# Mutating a minibinder against a Bradyrhizobium DUF6894 protein

The target is a DUF6894 domain-containing protein from Bradyrhizobium.

Target sequence: MQRYYFPMIHNGRLQPDGEGEMFGSADLASQYGASVARDIGGDPDYDRVSETVVLVFDGEGAEIARHVVQGD

Starting minibinder: QKEVYVRAANFRKDKKTNQLGRQRFRVLVDTSGDKPTAIVTPANDPDKIVQKAEISPEEAEALLKAAEAEQPVVIRIDPEKNLLKVLSQ

In silico complex, binder last:
């Protein structure tokens, strides 16, 4: 179990994640990050021209994945 | 089987600030009846039910697996349509 962080780059601006979530592996954390990206893109209020990337960092500060948000 | 709680979240755009925000929930899963059910409450207000719905066997399995692994899930809810979807595996 390690803590992973899911900051987002939304239209060029960083929205940090100070809390994070516990996962048993990097693969599980990356899958959660992908689900976050799908949830953001599936929101009817999400601006179709927005550019959002969900980043995944491990507890040592290494980026282990990134997921580009796709609108409908 | 038994009643279990799962940590859950969704991510919504705040129209006033144009920022993405995380909303956190607890999902109570009950598989004791003929059809699985879920009760969604805000993480910080367990007395306020946001949604209570029958869920598919697939959704129940995903929630139970997350509870066993002590991991959060991403959910999408629509109380007006009584919809709950689990986006995590």

Every structure and binding effect described here, however plausible, is computed and has not been measured.

## 1. Q71I

In the starting design, our initial reference, binder loop residue Gln71 rests against the target's Phe23 and Leu28. With Q71I, predicted binding is about the same. Isoleucine keeps Phe23 but leaves Leu28, so a greasier side chain seems to offer little here. The reference stays.

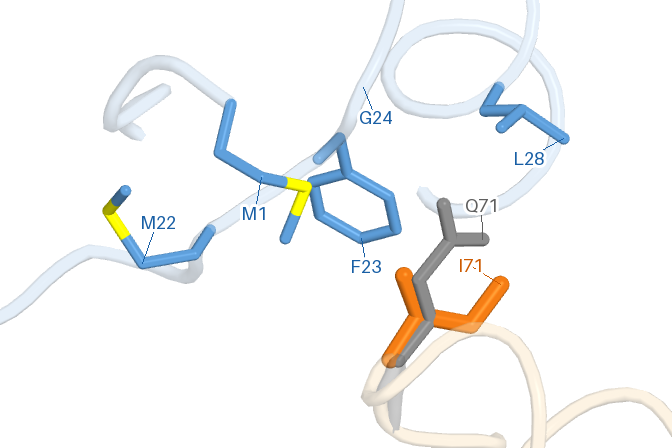
Q71I beside target Phe23 and Leu28, with the old side chain gray, the new one orange and target residues blue. Each close-up shows one of several predicted models, with close polar atoms joined by dashes; a bond that most other predictions lack is treated as absent in the text.

## 2. R7G/R76Q

Binder Arg7 forms a salt bridge with target Glu21. Arg76, on another binder strand, pairs with target Asp39, hydrogen-bonds to its backbone and touches Gly42. The modelled interface holds roughly level, and the reference is unchanged. Gly7 makes no lasting contact, while Gln76 still hydrogen-bonds to Asp39. Neither positive charge appears essential in this setting.

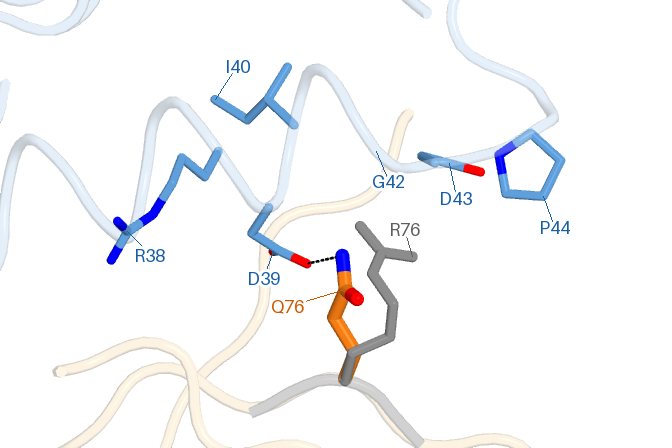
R76Q near target Asp39 and Gly42.

## 3. F11L

Phe11, in the binder's first strand, lies against Val36 and Ile40 of a target helix and makes a backbone hydrogen bond to Asp39. F11L is predicted to impair binding and is dropped. Leucine touches target Met8 and Val36 but loses Ile40 and the backbone bond. An aromatic ring probably spans this hydrophobic patch better.

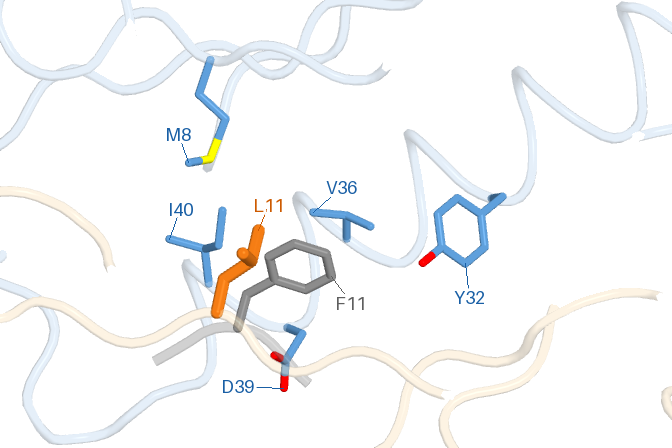
F11L among target Met8, Val36, Asp39 and Ile40.

## 4. K15E/L20A

Binder loop residue Lys15 forms a salt bridge with target Asp45. Leu20, in the second strand, nestles among target Met8, His10 and Ile40, with its backbone bonded to Gln15. Predicted binding is weaker, so the reference stands. Glu15 disengages, as expected of an acid facing an acid, and Ala20 retains only the backbone bond. Either the charge reversal or the lost packing could be responsible.

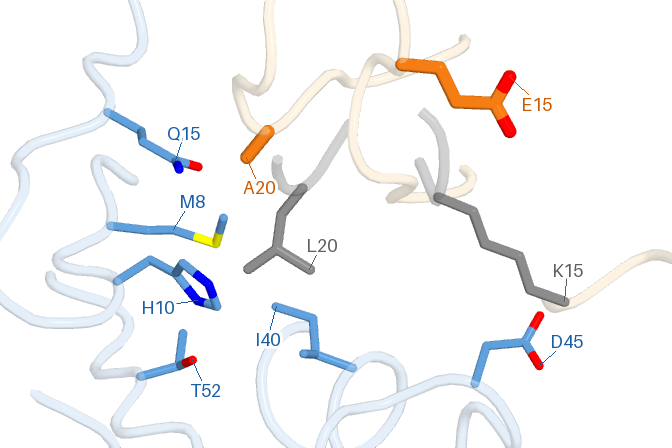
K15E/L20A with target Met8, His10, Ile40 and Asp45.

## 5. L20K/R76F

This mutant replaces binder Leu20, seated against target Met8, His10 and Ile40, and Arg76, the partner of target Asp39. The modelled interface deteriorates sharply, and both mutations are discarded. No reliable binding arrangement emerges, so there are no new contacts to read. Lysine would bring charge into a largely nonpolar site, and phenylalanine cannot hydrogen-bond to Asp39; either may contribute.

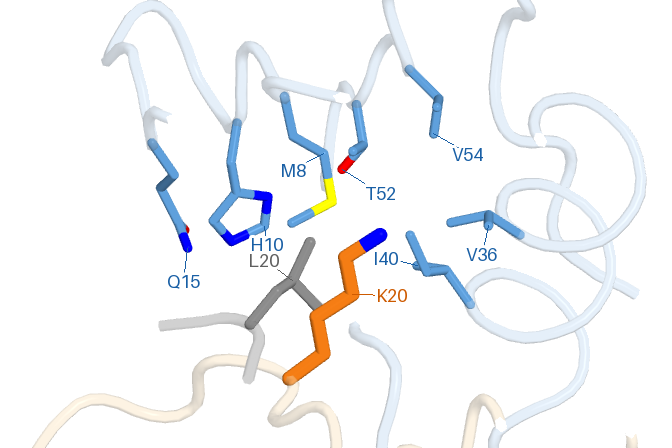
L20K laid onto the reference pose, near target Met8, His10 and Ile40.

## 6. R24K/L87V

Binder strand residue Arg24 bridges to target Glu19 and Glu21. Leu87, near the binder's C-terminus, touches target Asp39 and makes a backbone hydrogen bond to Ser35. Predicted binding is stronger, and this mutant becomes the reference.

Lys24 keeps the salt bridges and adds a hydrogen bond to the backbone of target Gly20. Val87 settles along the target helix at Ser35, Arg38 and Asp39. Elsewhere, binder Phe11 reaches target Met8, and binder Arg22 bonds to the backbone of target Phe6. The more compact side chains may fit more closely, though their separate effects are unknown.

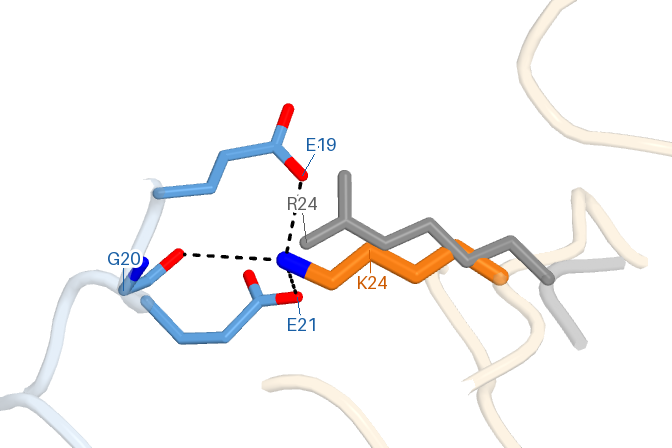
R24K facing target Glu19, Gly20 and Glu21.

## 7. P72F/V73M

Binder loop residue Pro72 sits against target Glu21, Phe23 and Tyr32, while its neighbor Val73 only grazes Tyr32. Together, P72F/V73M is predicted to impair binding severely and is not kept. The mutant cannot be placed on the target with confidence. Phenylalanine may overcrowd the proline's niche, or either mutation may disturb the start of the binder's fifth strand.

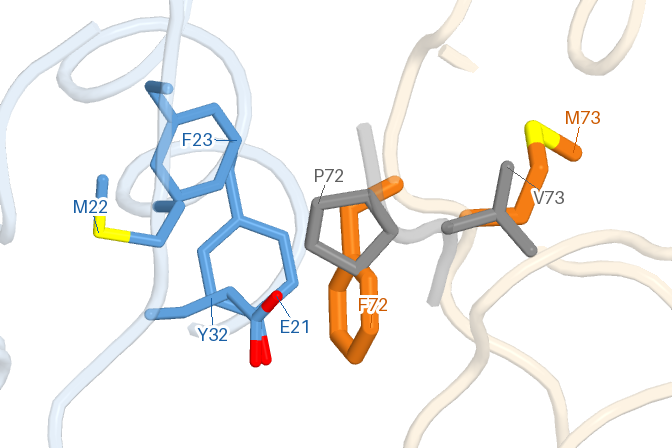
P72F/V73M beside target Glu21, Phe23 and Tyr32.

## 8. K24M

Binder Lys24 engages target Glu19, Glu21 and the Gly20 backbone. K24M leaves predicted binding essentially unchanged, and lysine stays. Methionine merely brushes Glu21, but binder Arg22 now pairs with Glu19, and binder Asn10 hydrogen-bonds to target Asp39. These contacts may compensate for the missing charge.

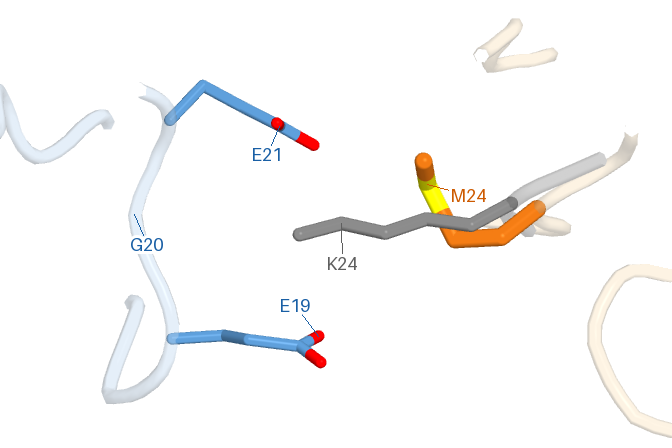
K24M next to target Glu19 and Glu21.

## 9. R12V/V87L

In the reference, binder Arg12 has only marginal contact with target Asp43, and Val87 lies along target Ser35, Arg38 and Asp39. The modelled interface deteriorates, so neither mutation carries forward. Val12 remains marginal, while Leu87 returns to its original contacts, without Arg38. This fits a preference for valine over leucine at 87, although removing a positive charge near an acidic loop could also matter.

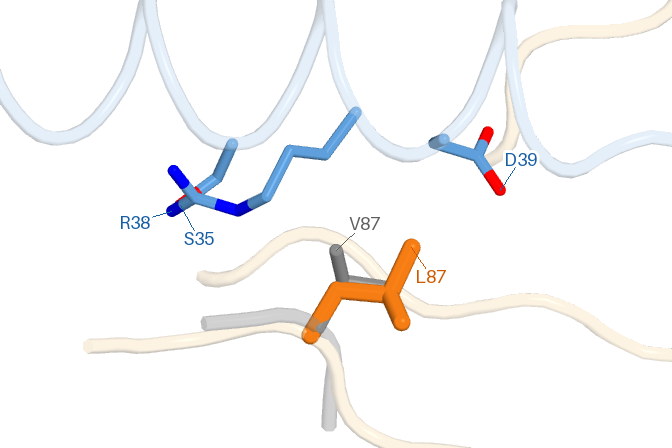
V87L against target Ser35, Arg38 and Asp39.

## 10. I75Q/R76L

Binder strand residue Ile75 scarcely meets target Asp39, whereas Arg76 forms a salt bridge with it and touches Gly42. Predicted binding is much weaker, and the reference is retained. No dependable pose is found. Leucine, like phenylalanine earlier, lacks the hydrogen-bonding ability that glutamine preserved at 76. Both nonpolar replacements came with another mutation, however, and Gln75 might itself unsettle the binder's fold.

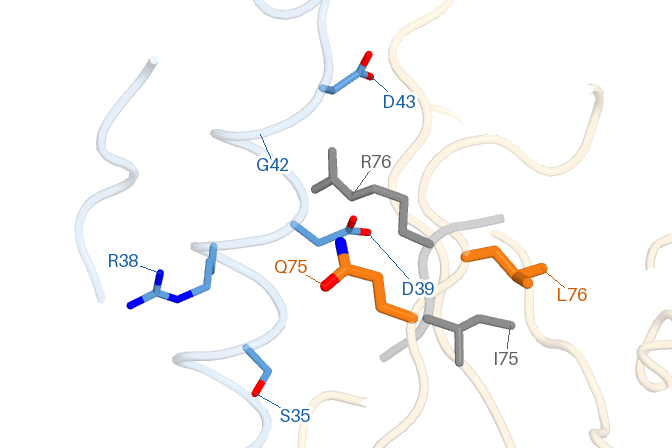
I75Q/R76L laid onto the reference pose, near target Asp39 and Gly42.

## 11. F11Y

Binder Phe11 now covers target Met8, Val36 and Ile40, with its backbone bonded to Asp39. F11Y is predicted to improve binding and gives the new reference. Tyrosine keeps Val36, Ile40 and the backbone bond, slips off Met8, and gains a hydrogen bond to target Tyr32. Considered alongside F11L, this suggests that the site favors a ring and has a polar partner at its rim for the hydroxyl.

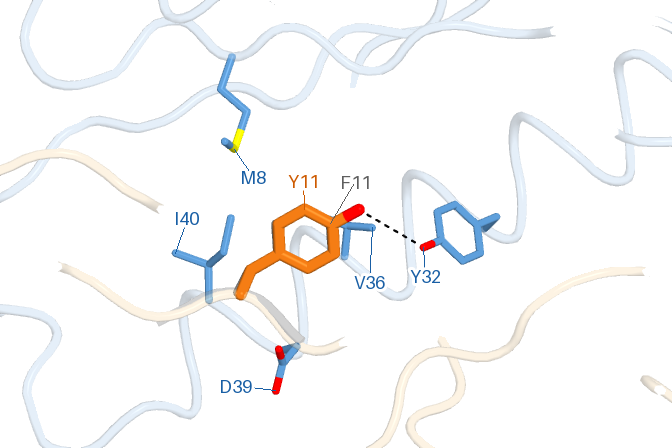
F11Y with target Tyr32, Val36, Asp39 and Ile40.

## 12. K24R/Q89L

Binder Lys24 currently pairs with target Glu19, and the terminal Gln89 leans on Ala34 of the target helix. With K24R/Q89L, predicted binding is weaker, and the reference holds. Arg24 bridges to Glu19 and Glu21, but Leu89 leaves Ala34 and only skims Arg38. Binder Val87 loses target Arg38 and Asp39, and binder Tyr11 loses its bond to Tyr32. Looser contact with the helix may outweigh the added salt bridge, though neither mutation is isolated.

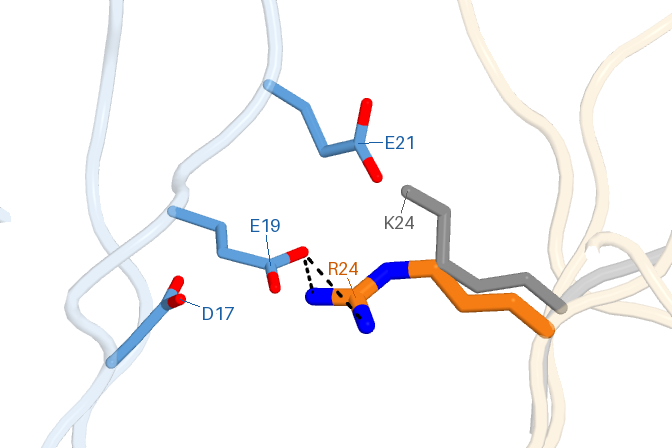
K24R near target Asp17, Glu19 and Glu21.

## 13. P72A

Binder Pro72, tucked against target Glu21, Phe23 and Tyr32, is mutated alone. The modelled interface deteriorates, so proline remains. Alanine reaches Glu21 but neither aromatic residue. Proline's compact ring probably fills this niche while stiffening the loop, which would also fit the result with the much bulkier phenylalanine.

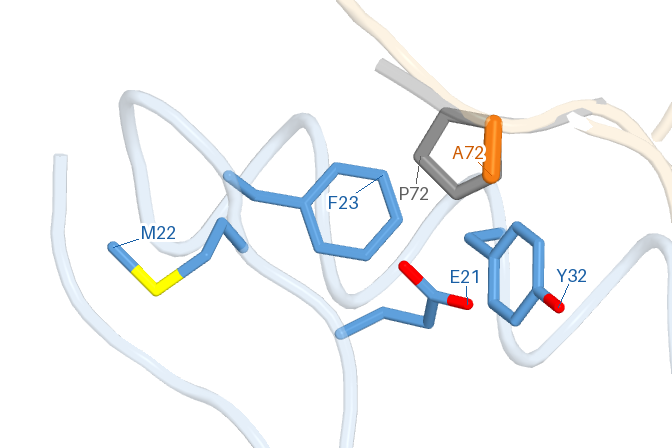
P72A beside target Glu21, Phe23 and Tyr32.

## 14. L20I/Q71A

Binder Leu20 contacts target Met8, His10 and Ile40 and bonds to Gln15 through its backbone; Gln71 touches target Phe23. The pair is predicted to improve binding and is adopted as the reference.

Ile20 preserves leucine's contacts and adds target Tyr46, while Ala71 still meets Phe23. Binder Arg7 gains a hydrogen bond to the backbone of target Met22, and binder Tyr11 reaches Met8. Isoleucine, which suits strands, may fill its site better, and alanine may let the loop sit closer. The credit cannot be divided between them.

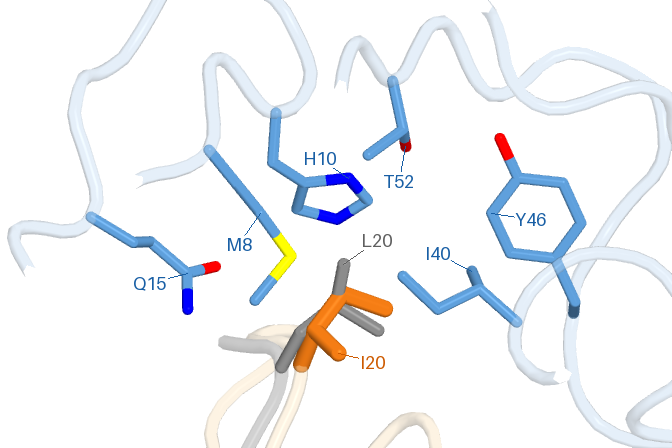
L20I among target Met8, His10, Ile40 and Tyr46.

## 15. K13L/V87A

Binder strand residue Lys13 forms a salt bridge with target Asp47, a hydrogen bond to Ser50 and a backbone bond to Asp43. Val87 lies along target Ser35, Arg38 and Asp39. Predicted binding hardly shifts, and the reference is kept. Leu13 touches target Asp45 instead, and Ala87 has no persistent contact. Binder Lys24 and Gln89 gain hydrogen bonds, but Tyr11 and Ile20 lose contacts. These changes do not readily explain the even result.

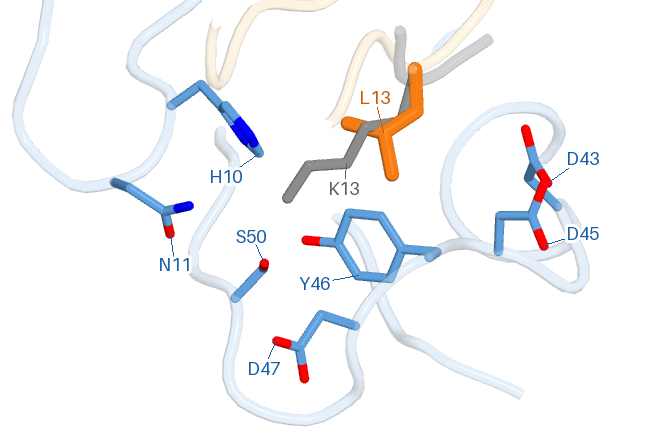
K13L near target Asp43, Asp45, Asp47 and Ser50.

## 16. R7Y

Binder Arg7 pairs with target Glu21 and hydrogen-bonds to the Met22 backbone. R7Y is predicted to impair binding and is rejected. Tyrosine finds no stable partner. Because glycine was tolerated here in an earlier double mutant, lost charge may not be the whole reason: the ring may fit poorly, or the more recent Met22 bond may have made arginine more valuable.

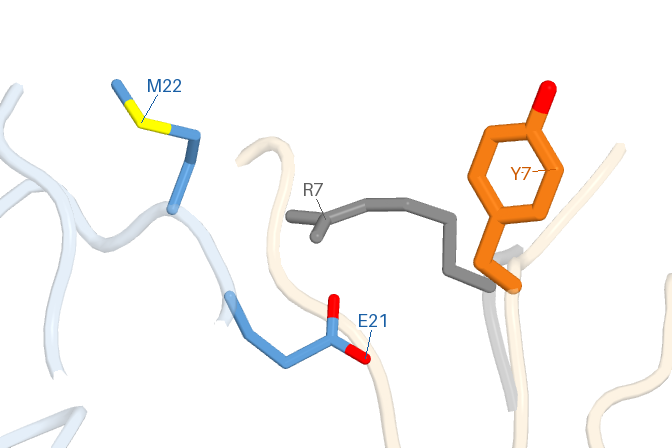
R7Y beside target Glu21 and Met22.

## The final design and what the target wants

The best design is mutant 14, carrying F11Y/L20I/R24K/Q71A/L87V. Its predicted binding is much stronger than that of the starting design, and its interface is modelled with confidence.

Final minibinder: QKEVYVRAANYRKDKKTNQIGRQKFRVLVDTSGDKPTAIVTPANDPDKIVQKAEISPEEAEALLKAAEAEAPVVIRIDPEKNLLKVVSQ

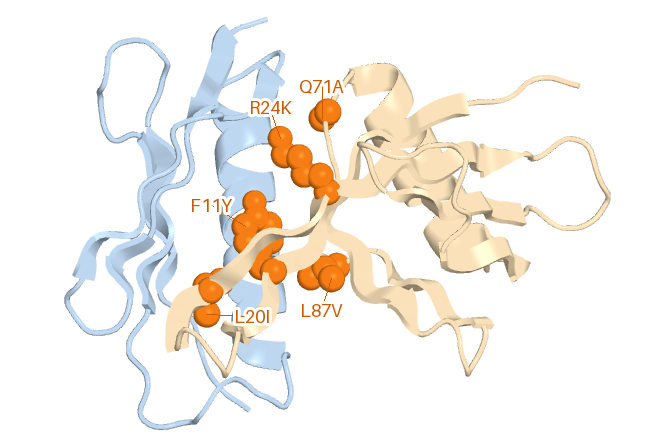
The whole final complex, with the target pale blue, the binder pale orange and the side chains that differ from the start as orange spheres.

The predictions favor a binder that covers the target's hydrophobic patches with well-fitted side chains. Binder position 11 suits an aromatic ring over target Val36 and Ile40, preferably tyrosine to bond with Tyr32. Position 20 suits a branched hydrophobe such as isoleucine against Met8, His10, Ile40 and Tyr46. Position 72 favors proline beside Phe23 and Tyr32, while alanine suffices at 71. Binder Val74, never mutated, also lies on the target helix, and farther along, position 87 seems to prefer valine to leucine.

Around these patches, the predictions favor basic or polar partners for the target's acids: binder Arg7, Arg22 and Lys24 toward Asp17, Glu19 and Glu21, Lys13 and Lys15 toward Asp47 and Asp45, and a hydrogen-bond donor at 76 for Asp39. Several of these charges can be lost with little predicted cost, so fit appears to matter more than accumulating salt bridges.

The clearest changes to avoid are leucine at 11, alanine at 72 and tyrosine at 7. On the less certain evidence of double mutants, the predictions also disfavor alanine or lysine at 20, an acid at 15, a bulky ring at 72 and nonpolar side chains at 76.